Q: How does a nanobody cover a site where aromatic and aliphatic side chains lie among acids and bases, which are costly to take out of water? The target is a DUF1499 domain-containing protein from Euryarchaeota.

Target sequence: MHPGEPSAIAPSTFEFYIGGSVGPSLYVRMVDGRLLYERASAGGYSGVVMEASPTPEEWGRFMETADRLGIREWEPEYVSAHSCCDVTYWHLRIEVDGRQIVVRGASGYPGSAGPEVSREFREFRAAVERLIGGSR

Starting nanobody: QLQLVESGGGLVQPGGSLRLSCEASGFISEILFSAWYRQAPGKQRELVAFILSRGSTAYADSVKGRFTISRDNAKNTVYLQMNSLRPEDTAIYYCAKDSRDPGGRYRQYWGKGTPVTVSS

Folding the sequences together gives this model.
Amino acid sequence: MHPGEPSAIAPSTFEFYIGGSVGPSLYVRMVDGRLLYERASAGGYSGVVMEASPTPEEWGRFMETADRLGIREWEPEYVSAHSCCDVTYWHLRIEVDGRQIVVRGASGYPGSAGPEVSREFREFRAAVERLIGGSR
Amino acid sequence: QLQLVESGGGLVQPGGSLRLSCEASGFISEILFSAWYRQAPGKQRELVAFILSRGSTAYADSVKGRFTISRDNAKNTVYLQMNSLRPEDTAIYYCAKDSRDPGGRYRQYWGKGTPVTVSS
């Protein structure tokens, strides 16, 4: 692999969960090379499972974005104290270059010292959304 | 399926202490998130304390310094030690956990609650 070239190979492991006390806002997991995902809508969490099969090019763009956002350097846990009614819980499991990256957050995010969602996390979530939405 | 049972609630005078327990049973795999919530009559359910799988904890401002969340992984039990109790701590206390079901999917589980009353 040449320096700077995105990986064209899907990771062997990918799981991303974000939600709170009312269930996931988004839950994506890889099963047999395909992505299964579930999301909440304006009417709440439905439990309906959808499927996506990103192309190698789509995976390459996702992995390049994740790498640029510093995913290899993210800490194992991000926790922020807050006094509000609920906490946003999230976790990520992804294989990168043969290593498992496992990160968990509870109203805490990479790139933020407080409970506010960081730019890095917003961009990462947007990249996940592009991955499961694909090119329609 | 994971089942959660809370215990340890009751009636106590202001300044008193209680220790709540939340025992998990059934299928237990990876538990990512354990938390205590409470709901007082006429109010919304609110977070009290949580503990993540690697032991990081956090507390609502209203209970910091008075309540302590802890766990015993060998017993699959999470505790809430409540000291210096006040009338405003009166509520039904609920345990919640995010855990992986037998099919490998993370799900959120709730106990049925244990009532706590703090009154003179």

A: It has to match both shape and charge across the target's strands and loops. The structures here are modelled, and every effect on binding comes from a calculation rather than an experiment. Numbering runs sequentially along each chain, not by an antibody scheme.

Q: The binder's F33, in CDR1, rests on target V87 and Y89. What does F33M do?

A: Predicted affinity holds about level, so F33 stays. Methionine reaches only target Y89, and binder L52 loses touch with target V79 and A106. Another hydrophobic side chain seems tolerable here.

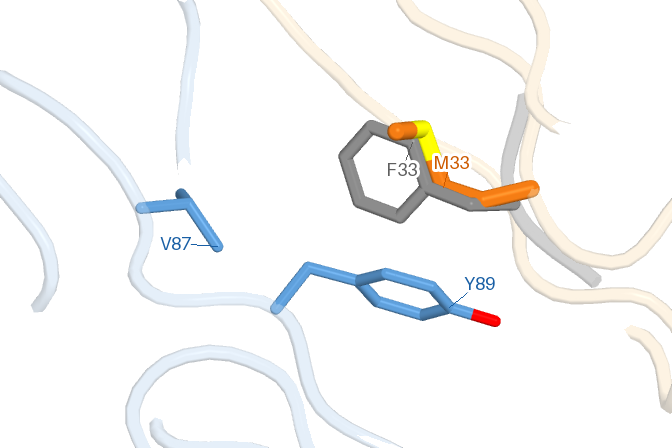
F33M beside target V87 and Y89, with the old side chain gray, the new one orange and target residues blue. The close-ups each come from a single predicted structure, whose polar contacts are dashed; the text counts only contacts that most of the models share.

Q: In CDR3, R105 lies against target Y27 and forms a salt bridge with target E38. How does R105L fare?

A: Computed binding goes down sharply. The mutant cannot be placed reliably on the target, but losing the charge pair is a likely cause.

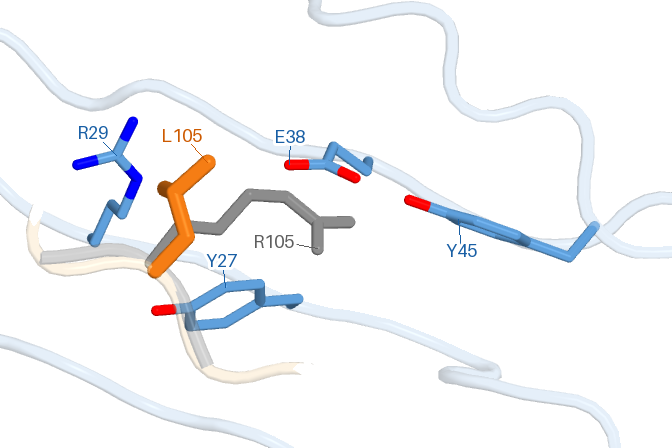
R105L laid onto the earlier design's pose, with target Y27, R29, E38 and Y45.

Q: What about Q108E, where the CDR3 glutamine only grazes target G20 and S21?

A: It ranks worse. Glutamate brushes target G20 and Y89, and binder Y37 gains a hydrogen bond to that tyrosine. However, binder L32 and L52 come off target Y89, and binder F33 off target V87, so the new charge may unsettle nearby packing.

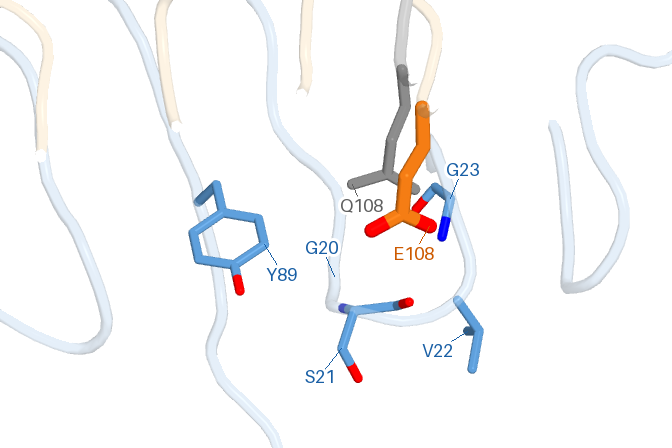
Q108E with target G20, S21 and Y89.

Q: S56 in CDR2 hydrogen-bonds to target E77 and touches target V79. What happens with S56Y?

A: Predicted affinity falls. No dependable bound arrangement emerges, though tyrosine may be too bulky to reproduce serine's hydrogen bond.

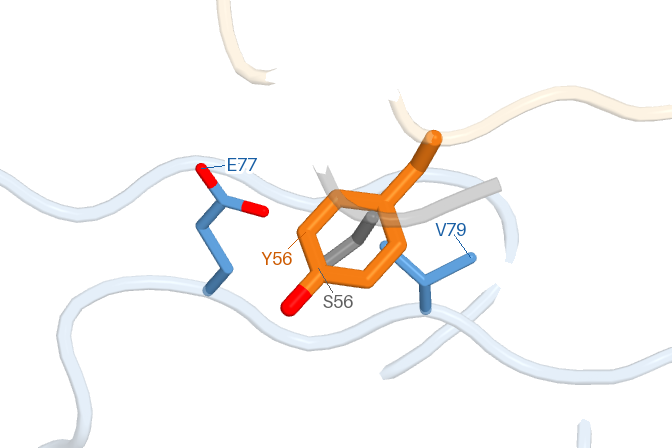
S56Y with target E77 and V79.

Q: And F50M, replacing a CDR2 ring that covers target V79, V87 and A106?

A: The ranking hardly moves, and F50 is retained. Methionine keeps target V87 and A106 but misses V79. Binder L32, F33 and L52 shed some packing, perhaps offset by new contacts from binder L52 and S53 to target R104 and a backbone hydrogen bond from that serine to target E77.

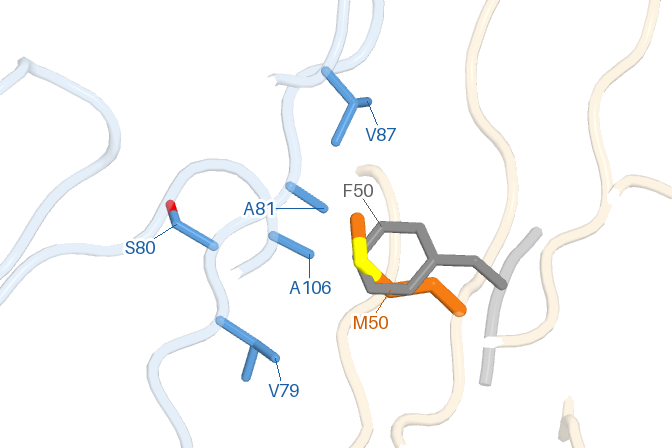
F50M with target V79, V87 and A106.

Q: Back at binder R105, with its contacts to target Y27 and E38, what does R105K do?

A: Computed binding is essentially unchanged, so arginine stays. Lysine preserves both the packing and the salt bridge. Set beside the leucine mutant, this suggests that positive charge matters more than which base supplies it.

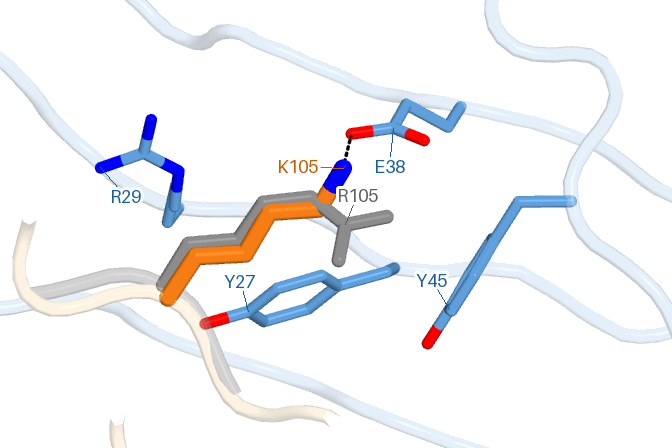
R105K with target Y27, R29, E38 and Y45.

Q: R100 in CDR3 pairs with target E15 but sits near the positive target R93. How does R100N come out?

A: Predicted affinity decreases steeply. With no trustworthy placement for the mutant, the reason is an inference: the salt bridge probably outweighs the nearby repulsion.

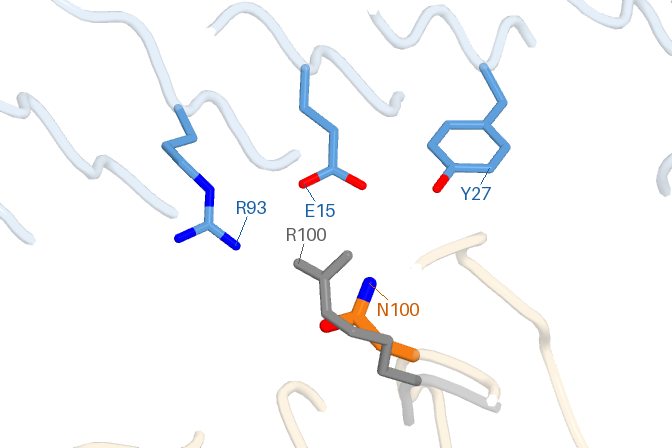
R100N with target E15, Y27 and R93.

Q: Y106 in CDR3 nestles among target E15, Y17, Y27 and H91, with a backbone hydrogen bond to that Y27. What about Y106F?

A: Predicted affinity rises, making this the best design so far. Phenylalanine keeps the backbone bond and packs against target E15 and H91, while binder S56 gains a backbone hydrogen bond to target E77. The tyrosine hydroxyl may have cost more to bury than it returned.

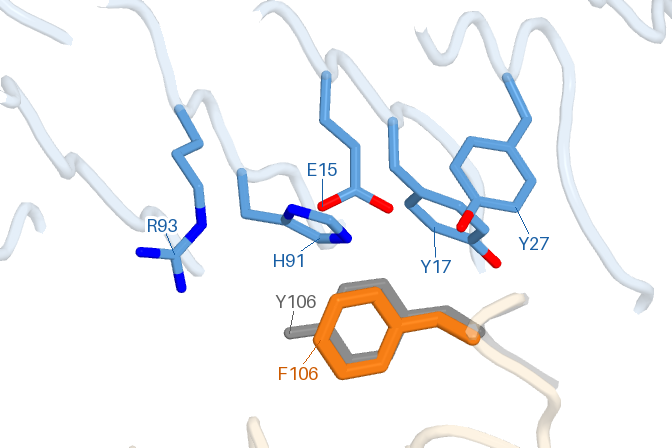
Y106F with target E15, Y17, Y27 and H91.

Q: On that Y106F background, what does G55N do to a CDR2 glycine that scarcely reaches target E77?

A: It ranks about the same and is not carried forward. Asparagine makes equally little contact, which probably explains why.

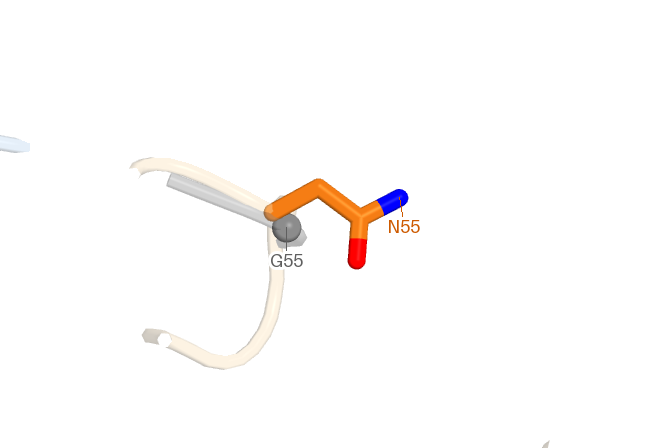
G55N, with no target residue close enough to be drawn.

Q: E30 in CDR1 now forms salt bridges with target R93 and R104. How does E30D compare?

A: There is little change in computed binding, and glutamate remains. The shorter aspartate reaches only target R104, suggesting that the other bridge adds little.

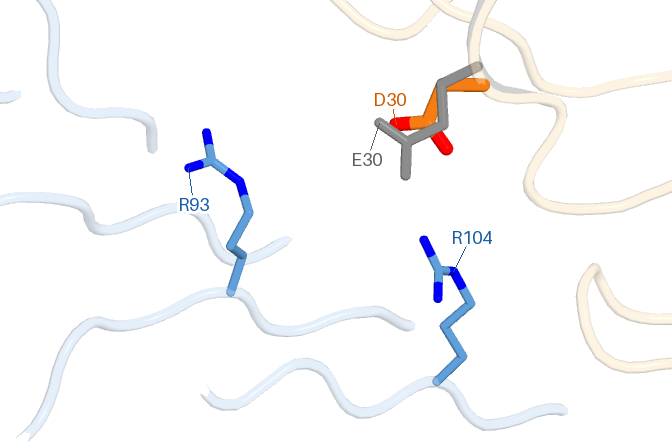
E30D with target R93 and R104.

Q: R54 in CDR2 leans on target P76 and E77, and its backbone hydrogen-bonds to the latter. What follows from R54G?

A: The mutation is expected to help, and it joins Y106F in the best design so far. Glycine keeps the backbone bond but gives up the packing, and binder E30 loses its bridge to target R104. These contacts don't explain the gain, though glycine might ease strain in the loop.

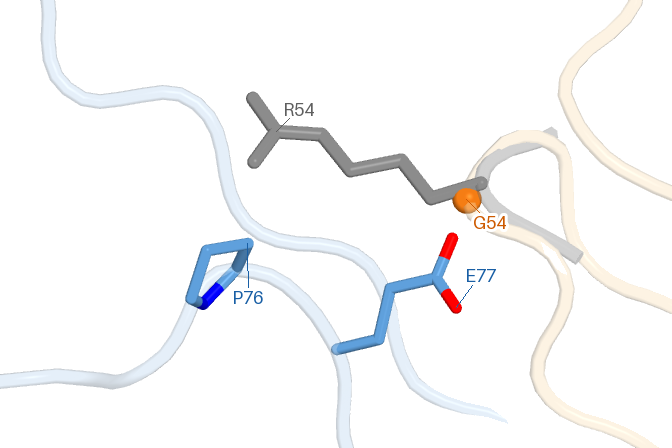
R54G with target P76 and E77.

Q: D98 in CDR3 sits against target Y89. What about D98I?

A: Computed binding goes up, so R54G/D98I/Y106F becomes the best design so far. Isoleucine meets the same ring, which plausibly suits a hydrocarbon better than a carboxylate, and binder F106 picks up target Y17. The gain comes despite binder R105 approaching the positive target R29, and binder E30, Y37 and E46 losing contact with target R93, S21 and C85, respectively.

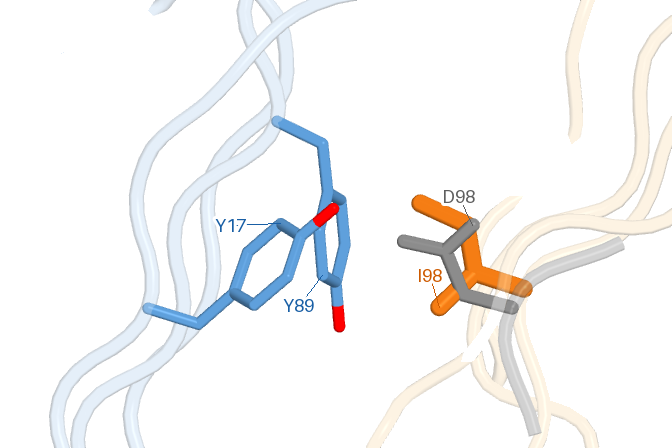
D98I with target Y17 and Y89.

Q: In this design, L32 of CDR1 only skims target Y89, H91 and R104. What does L32I change?

A: Predicted affinity stays about where it is, and leucine is kept. Isoleucine packs against target Y89 and H91 and makes a backbone hydrogen bond to that tyrosine, while binder E30 and Y37 regain target R93 and S21. Why these additions bring no clear benefit is not evident from the contacts.

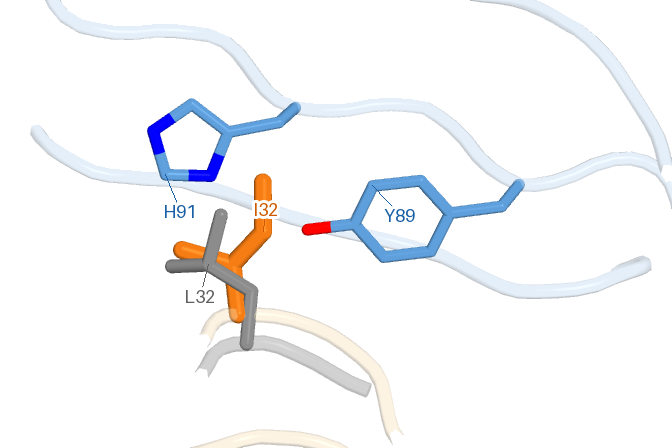
L32I with target Y89 and H91.

Q: L52 in CDR2 is surrounded by target E77, V79, Y89, R104, G105 and A106. How does L52Y fare?

A: It ranks far worse. Tyrosine hydrogen-bonds to the backbone of target G105 and A106 but leaves target Y89, which bonds to binder Y37. Binder L47 and G54 lose their backbone bonds to target C85 and E77, and binder F33 loses target V87. The larger ring probably pushes the surfaces out of register.

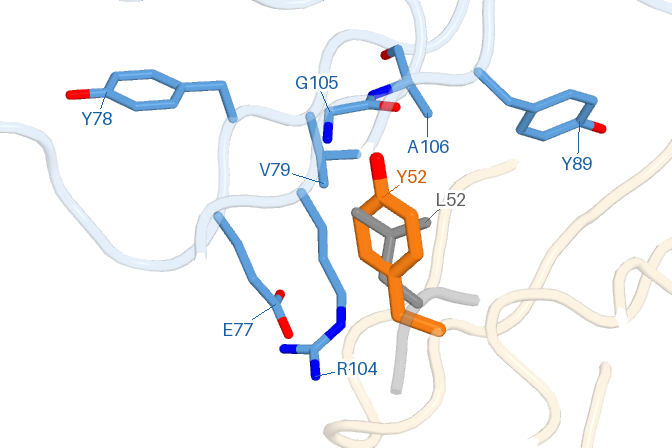
L52Y with target E77, V79, Y89, R104, G105 and A106.

Q: And F50W, where the binder's phenylalanine still spans target V79, V87 and A106?

A: That mutation is expected to hurt. Tryptophan retains only target A106. Since methionine keeps target V87 and is tolerated, the indole is probably too large to settle against the valines.

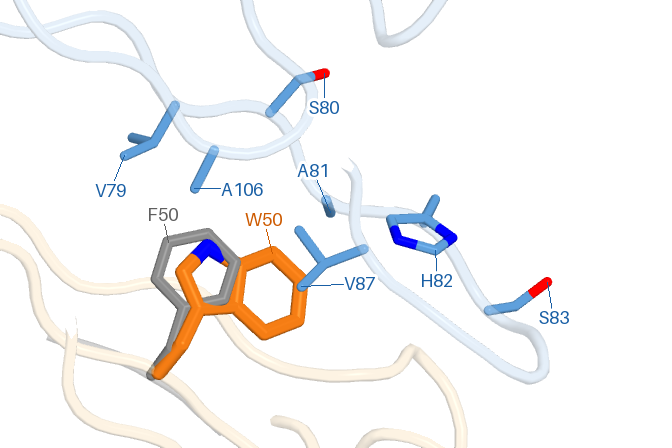
F50W with target V79, V87 and A106.

Q: Which design ranks best overall?

A: R54G/D98I/Y106F, which ranks far better than the start and has a confidently predicted interface.

Its sequence: QLQLVESGGGLVQPGGSLRLSCEASGFISEILFSAWYRQAPGKQRELVAFILSGGSTAYADSVKGRFTISRDNAKNTVYLQMNSLRPEDTAIYYCAKISRDPGGRFRQYWGKGTPVTVSS

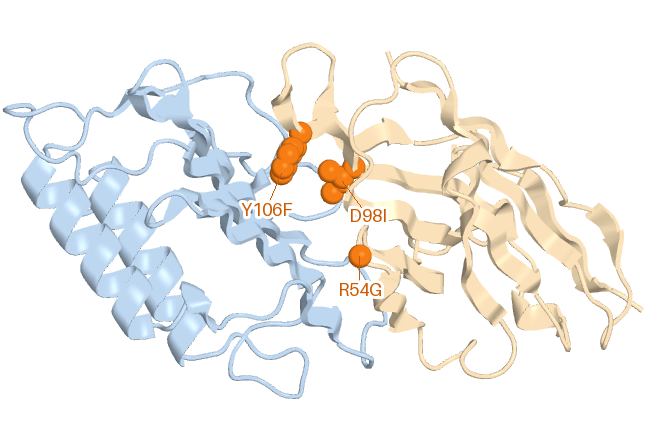
The whole final complex, with the target pale blue, the binder pale orange and side chains that differ from the start as orange spheres.

Q: What does this target want from a binder?

A: In CDR3, the predictions favor positive charges facing the target's acids: arginine at binder position 100 for target E15, and arginine or lysine at 105 for target E38. Against the target's aromatic residues they favor nonpolar side chains, with binder I98 on target Y89 and binder F106 among target Y17, Y27 and H91.

Around target V79, V87 and Y89, they favor closely fitting hydrophobic residues: leucine at binder position 52, and phenylalanine or methionine at 33 and 50. Beside target E77 they prefer the small binder residues G54 and S56. The binder's framework also takes part, with L47 bonding to the backbone of target C85 and W110 resting on target S21.

On the binder, the predictions argue against an acid at 98 or 108, removing the charge at 100 or 105, and oversized aromatic rings at 50, 52 or 56, even where a ring brings new hydrogen bonds.